Nanobody mutants against a Streptococcus sensor histidine kinase

The target is a Streptococcus sensor histidine kinase, or possibly one domain of it: MLTIKADLVQTLLGRGEVVKAQEEVADLQTITKHAMQNVRQIVGSLKDHQIAQELVVIRKMLELAGVDFHIEGESVVKALPTDLQSKTAMILRELVNNLMKHSQAKKCSLRFNRDQNHVYLFYHDDVLGFSDLDGQELHSIKERLIPLQGQVRITSLSKPTEIIVSIPIKE

The starting nanobody, numbered sequentially along its chain: QWQLVESGGGLVQAGGSLRLSCTASGFTIDIHNLGWYRQTAGNEREWVAFISVFGTTKYADSVKGRFTISRDNAKNTVYLQMNSLKPEDTAVYYCAAEHPADGPLSWGQGTPVTVSS

Co-folded model of the target and the binder:
């Protein structure tokens, strides 16, 4: 686990064991590069199922960060047209990137649902929320939603963060 | 018909308890955020409690620690447990459902609660 190696590096530095700390950092760098290469290879092999690829990536990233990840309703979004899956995947990546940037989070939950007219993404994490949401991170998500005529709502800004994304279904 | 129907209101002495229920018909609540509001004569409706699709709860300061909102999606019902009731809790109580797409709240018809001293 990357967290265990990071703790070891801090311990070694605290004891003045710089050479050993440098060796553990080098191991960390190698593990991270290999993990990212494996993720890119998986994504490349699953090109036709954009949301499935993104969920593989997200699960790996959160596992490496020690975040419990729970998901419901995958089948709903996997049944959408490919372009809508791709747009949903980009929004989801933006949400998870925000979690990783600001995170002391221990838990992240996603729920996909739909009705006749919309697909919904319900996002929840246990972080102190987007206190810097003067518009920058939400603005990026809103920009991705404009071509889809979608909307984003924040129903809880902090502890927990809860966001609802809705995208119309058009044939 | 899409409806929200409140029940469980009535007359109760100060310090007592009531449990309000609100059942949806014609739609399912599993994708809705839900809330309770109350209104006294001559005033605007006042938010009381909120529960998200994930079960996260929030309360108005005036009821915090005394009221508990809960949801049972299988029964298509939202509840408000009201303990340690005070005369100032006297109002008509409304449940509300928020559709995740941007639209107006769906409201129930209201159930009156009277707390006597």
């Amino acid at each position: 686990m990357l967290t265990i190696k990071a703790d070891l590096v801090q311990t070694l530095l605290g004891r003045g064991e710089v050479v050993k700390a440098q060796e553990e950092v080098a191991d960390l760098q190698t593990i991270t590069k290999h993990a990212m290469q494996n993720v890119r290879q998986i994504v490349g092999s699953l090109k036709d199922h954009q949301i499935a690829q993104e969920l593989v990536v997200i699960r790996k990233m959160l596992e490496l960060a020690g975040v419990d990840f729970h998901i419901e309703g995958e089948s709903v979004v996997k049944a959408l047209p490919t372009d809508l899956q791709s747009k949903t995947a980009m929004i989801l990546r933006e949400l998870v990137n925000n979690l990783m940037k600001h995170s002391q989070a221990k838990k992240c939950s996603l729920r996909f649902n739909r009705d006749q007219n919309h697909v919904y993404l319900f996002y929840h994490d246990d972080v102190l929320g987007f206190s810097d949401l003067d518009g920058q991170e939400l603005h990026s998500i809103k920009e991705r939603l404009i071509p889809l005529q979608g909307q984003v709502r924040i129903t809880s800004l902090s502890k927990p963060t809860e966001i609802i994304v809705s995208i119309p279904i058009k044939e | 018909q899409w409806q929200l129907v409140e029940s469980g209101g009535g007359l109760v002495q100060a310090g007592g308890s009531l449990r309000l229920s609100c059942t949806a018909s014609g739609f399912t609540i599993d994708i809705h955020n839900l809330g309770w509001y109350r209104q006294t004569a001559g005033n605007e409706r006042e938010w009381v409690a909120f529960i998200s699709v994930f079960g996260t709860t929030k309360y108005a300061d005036s009821v915090k620690g005394r009221f508990t909102i809960s949801r049972d999606n299988a029964k298509n019902t939202v509840y408000l447990q009201m303990n340690s009731l005070k005369p100032e809790d006297t109002a008509v109580y409304y449940c509300a459902a928020e559709h995740p797409a941007d639209g107006p709240l769906s409201w129930g018809q209201g159930t009156p609660v009277t707390v006597s001293s």

All structures and effects of sequence changes described here are inferred from computational predictions, not measured.

1. What happens when the nanobody has histidine in place of Ser52, glutamine in place of Ala101 and threonine in place of Asp102? On the target, Ser52 hydrogen-bonds to Glu162, Ala101 rests against His118, and Asp102 grazes Gln151 and Arg153. Result: The mutant is expected to reduce affinity, so the starting design remains the reference, the best so far. No reliable binding arrangement emerges, and no single swap can be blamed.

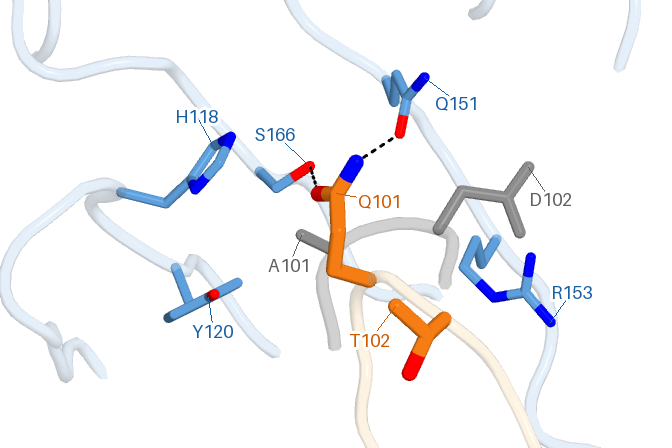
The swaps to Gln101 and Thr102 near target His118, Gln151 and Arg153, with old side chains gray, new ones orange and target residues blue. Here and below, any dashes link polar atoms that lie close in one sampled model; the description keeps to bonds found in a majority of the models.

2. What about glutamine in place of Asp30, glutamate in place of Phe54 and isoleucine in place of His99? Asp30 and His99 make backbone hydrogen bonds with target Arg111 and Arg153, respectively, while Phe54 lies against target Phe122, Tyr123, His124 and Glu162. Result: The combination is computed to be unfavorable. Its placement is uncertain. Repulsion between Glu54 and target Glu162 may contribute, though that swap is not tested alone.

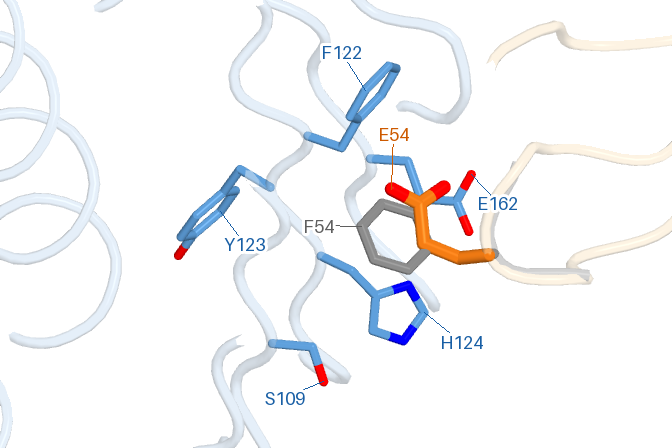
Glutamate in place of Phe54, overlaid on the earlier pose beside target Phe122, His124 and Glu162.

3. Does arginine in place of Lys58 matter? This CDR2 lysine only brushes target Thr155 and Ser156. Result: The swap is predicted to be neutral and is not kept. Arginine hydrogen-bonds to target Ser156, and nanobody Glu98 settles against target Arg153, but one long, positive side chain seems to serve about as well as another.

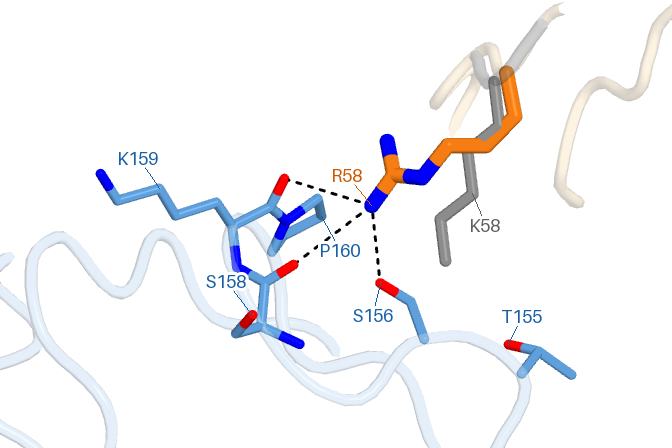
Arginine in place of Lys58, near target Thr155 and Ser156.

4. How does methionine in place of Ile31 fare? This CDR1 isoleucine sits against target Asn113, Tyr120 and Phe122. Result: The mutant is expected to enhance affinity and becomes the reference. Methionine keeps the same partners, while the backbone hydrogen bond to target Arg111 passes from nanobody Asp30 to Val53, and nanobody Ala101 reaches target Tyr120. A flexible side chain may let the loops settle differently.

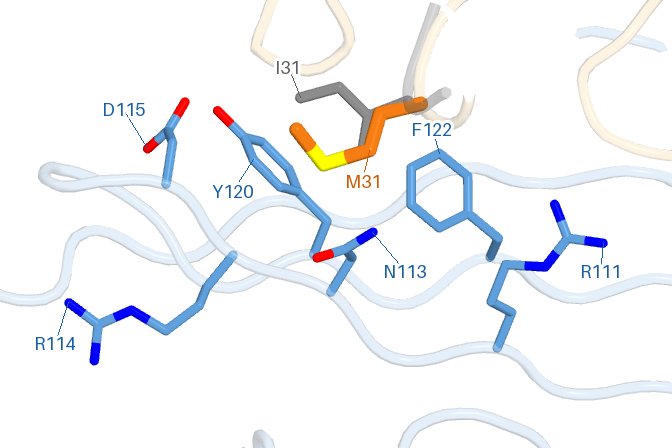
Methionine in place of Ile31, near target Asn113, Tyr120 and Phe122.

5. What follows from tyrosine in place of Met31, which contacts target Asn113, Tyr120 and Phe122? Result: This is predicted to be deleterious, and methionine stays. Tyrosine loses the Tyr120 contact, suggesting that a rigid ring fits here less well than an aliphatic chain.

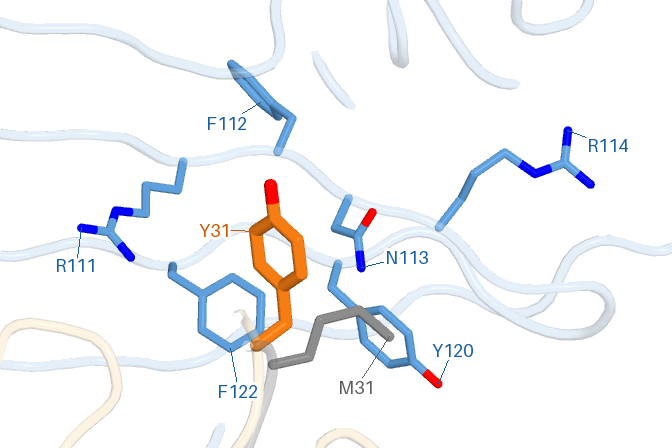
Tyrosine in place of Met31, near target Asn113, Tyr120 and Phe122.

6. What does asparagine in place of Phe54 do? The CDR2 ring lies across target Phe122, Tyr123, His124 and Glu162. Result: The swap is computed to be strongly unfavorable. The complex cannot be modelled with confidence, probably because a small polar amide cannot replace the ring's broad packing surface.

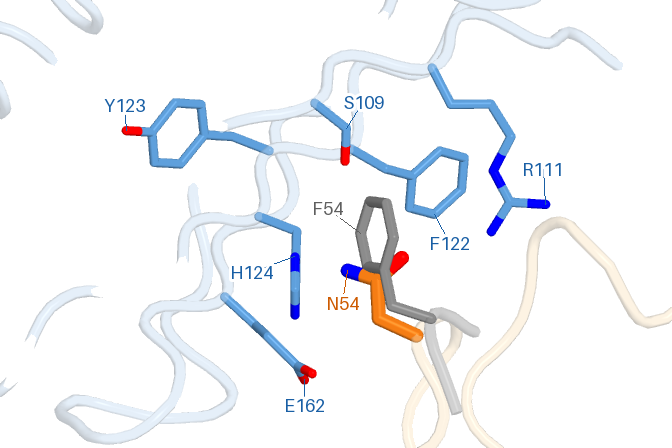
Asparagine in place of Phe54, near target Phe122, Tyr123 and His124.

7. How about glutamine in place of Phe54, against the same largely aromatic target patch? Result: This is expected to reduce affinity sharply. No dependable geometry is found, and the longer amide apparently does not make up for the ring either.

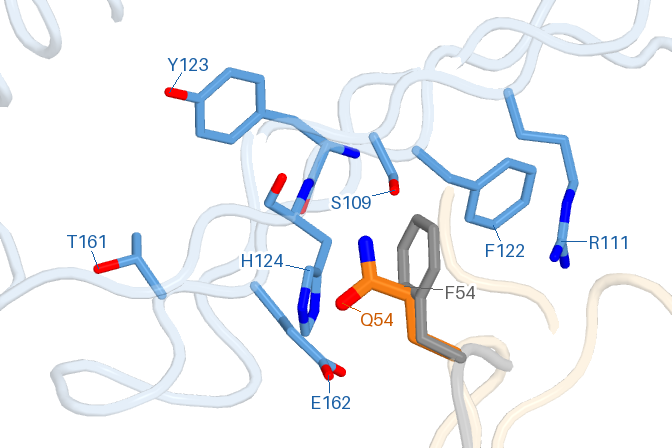
Glutamine in place of Phe54, overlaid on the earlier pose beside target Phe122, Tyr123 and His124.

8. What comes of asparagine in place of Lys58, which skims target Thr155 and Ser156? Result: The swap is predicted to be deleterious. The mutant's position is uncertain, and lysine's faint contacts do not explain the loss. Since arginine is tolerated, length or positive charge may matter.

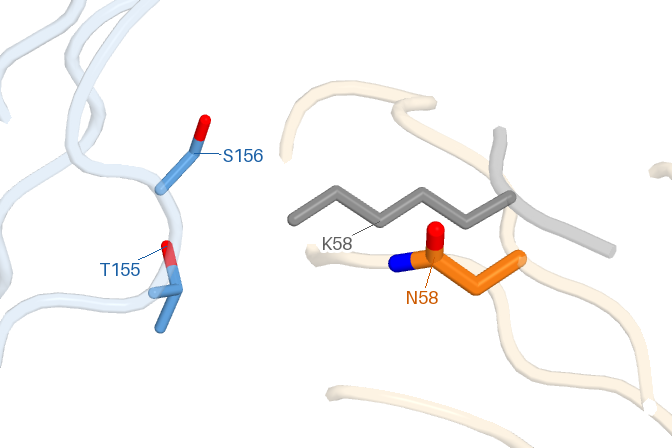
Asparagine in place of Lys58, near target Thr155 and Ser156.

9. What is the effect of leucine in place of Phe54, the ring touching target Phe122, Tyr123, His124 and Glu162? Result: Leucine is computed to be highly unfavorable, and phenylalanine stays. There is no trustworthy structure to inspect, but hydrophobicity alone seems insufficient: the ring's size or flatness probably counts.

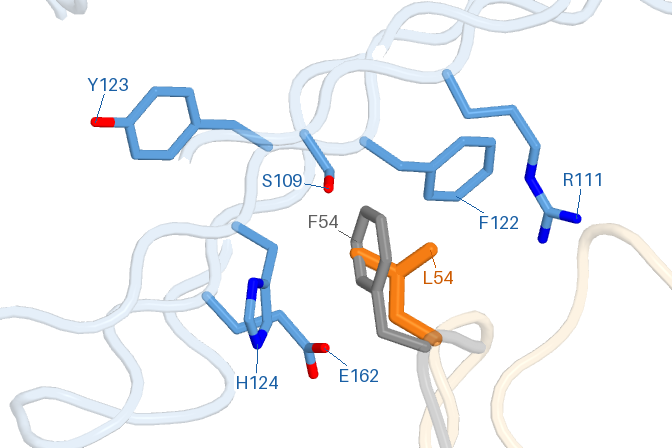
Leucine in place of Phe54, near target Phe122, Tyr123 and His124.

10. What happens with aspartate in place of Glu98? This CDR3 glutamate leans on target Arg153 and forms a salt bridge with it. Result: The swap is predicted to be beneficial and joins Met31 in the reference. Aspartate retains the salt bridge without the packing. A shorter acid may hold the charge pair with less flexibility to give up.

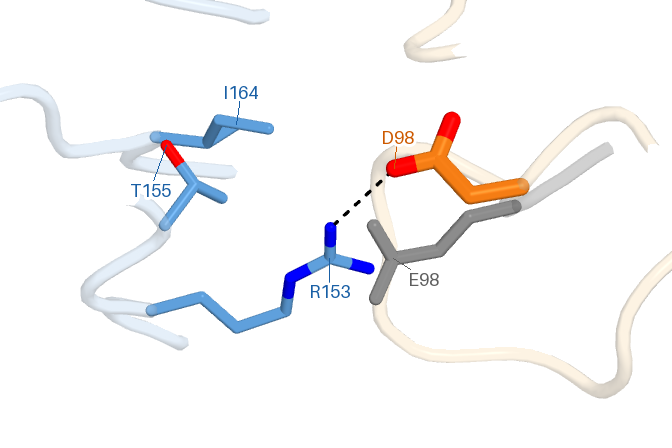
Aspartate in place of Glu98, near target Arg153, Thr155 and Ile164.

11. How does lysine in place of Phe54 fare? In the current reference, the ring touches target Ser109 and Arg111 as well as its earlier partners. Result: Lysine is expected to reduce affinity greatly. No convincing arrangement appears. Any attraction to target Glu162 presumably falls short of replacing the ring's packing.

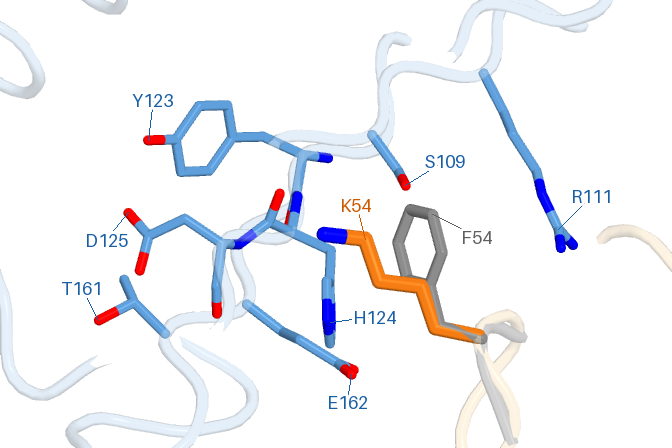
Lysine in place of Phe54, overlaid on the earlier pose beside target Arg111, His124 and Glu162.

12. What about arginine in place of Phe54, leucine in place of Lys58 and isoleucine in place of His99? On the target, Phe54 covers the patch around Phe122, Lys58 grazes Thr155 and Ser156, and His99 has a backbone hydrogen bond with Arg153. Result: The set is predicted to be severely deleterious. Its contacts cannot be assigned reliably. Losing Phe54 could be enough, judging from the single swaps there, though the others may contribute.

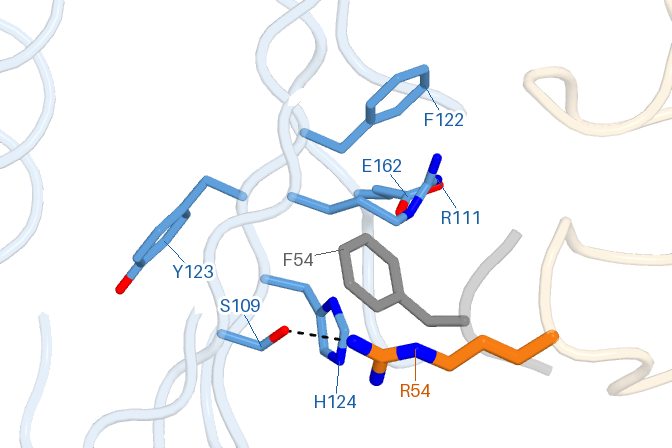
Arginine in place of Phe54, near target Arg111, Phe122 and Glu162.

13. What comes of serine in place of Asp30, lysine in place of Phe50 and histidine in place of Ala101? On the target, Asp30 brushes Arg111 and Asn113, Phe50 just reaches Thr155, and Ala101 rests on His118. Result: The combination is computed to be favorable, and all three swaps enter the reference. His101 fits against target His118, Tyr120, Gln151 and Ser166, hydrogen-bonding to Gln151 and Ser166. Ser30 only skims target Asn113, and Lys50 has no consistent partner. Nanobody Met31 and Val53 gain packing with target Asp115 and Arg111, respectively. Histidine's polar ring plausibly suits its polar neighbors, but this mutant cannot separate the contributions.

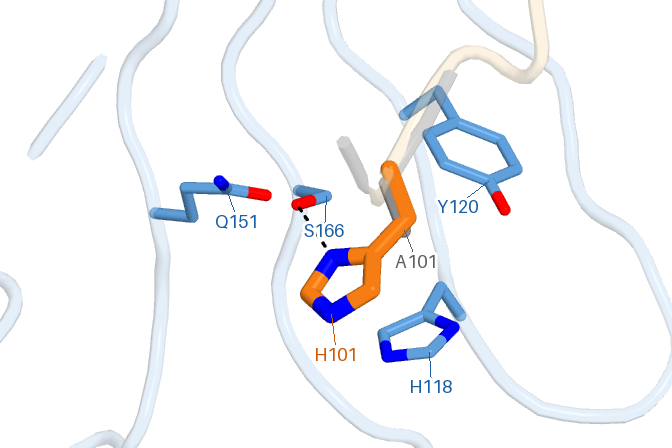
Histidine in place of Ala101, near target His118, Tyr120, Gln151 and Ser166.

14. What does phenylalanine in place of Asn33 do? This CDR1 asparagine lightly touches target Thr155 and Ile164. Result: The swap is expected to reduce affinity markedly and is dropped. The ring does press against both residues, so the contacts alone do not explain the outcome. Its bulk may disturb the seating of nearby loops.

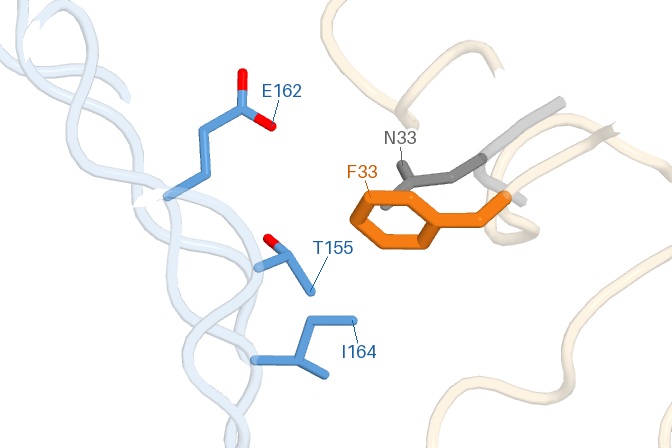
Phenylalanine in place of Asn33, near target Thr155, Glu162 and Ile164.

15. What follows from isoleucine in place of Met31, restoring the starting residue? Methionine now contacts target Asn113, Arg114, Asp115, Tyr120 and Phe122. Result: The reversal is predicted to be beneficial and becomes the reference. Isoleucine keeps all those partners except Arg114, while nanobody Val53, Pro100 and His101 lose packing with target Arg111, Phe122 and Tyr120, respectively. These losses do not account for the gain. Because methionine was favored earlier, the preference probably depends on the swaps made since.

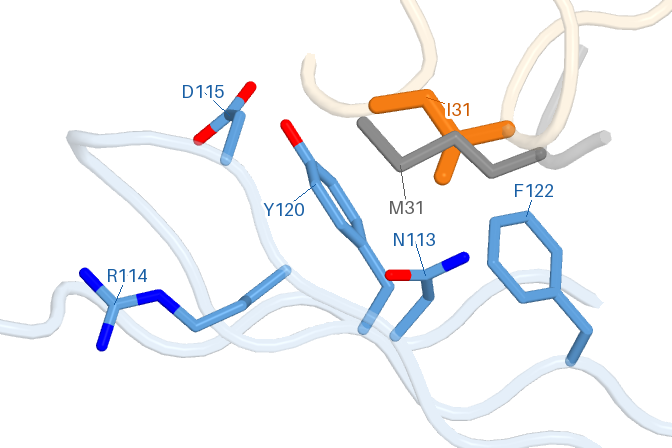
Isoleucine in place of Met31, near target Asn113, Asp115, Tyr120 and Phe122.

16. What is the effect of alanine in place of His101? The histidine now lies against target His118, Gln151 and Ser166, with hydrogen bonds to His118 and Ser166. Result: Alanine is computed to be unfavorable, so histidine stays. At this position only the His118 packing survives, and a new salt bridge from nanobody Asp102 to target Arg153 does not compensate. This isolates a contribution from His101, likely through its reach and hydrogen bonds.

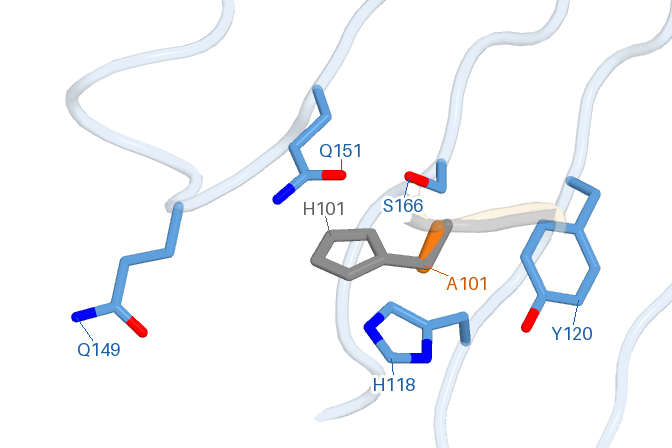
Alanine in place of His101, near target His118, Gln151 and Ser166.

The best design overall is mutant 15, whose Ser30, Lys50, Asp98 and His101 together are expected to enhance affinity greatly over the start: QWQLVESGGGLVQAGGSLRLSCTASGFTISIHNLGWYRQTAGNEREWVAKISVFGTTKYADSVKGRFTISRDNAKNTVYLQMNSLKPEDTAVYYCAADHPHDGPLSWGQGTPVTVSS

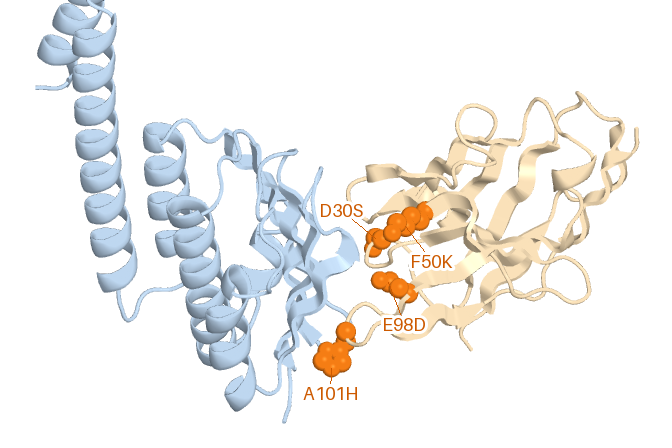
The final complex, with the target pale blue, the nanobody pale orange and side chains that differ from the start as orange spheres.

Against this target, the predictions most clearly favor phenylalanine at nanobody position 54, spread over the target strands around Phe122, Tyr123 and His124. They also favor histidine at 101 to hydrogen-bond with target His118 and Ser166, aspartate at 98 to pair with target Arg153, and an aliphatic side chain at 31 against target Tyr120 and Phe122, preferably isoleucine in the final setting. Nanobody position 58 suits lysine or arginine, near target Ser156.

In the confidently modelled final interface, nanobody Ser52 and Thr56 also hydrogen-bond to target Glu162, while Val53 and Pro100 rest on target Phe122 and Tyr120, respectively, though none of these is tested alone. The predictions argue against giving the nanobody an amide, a charge or leucine at 54, tyrosine at 31, phenylalanine at 33, asparagine at 58 or alanine at 101.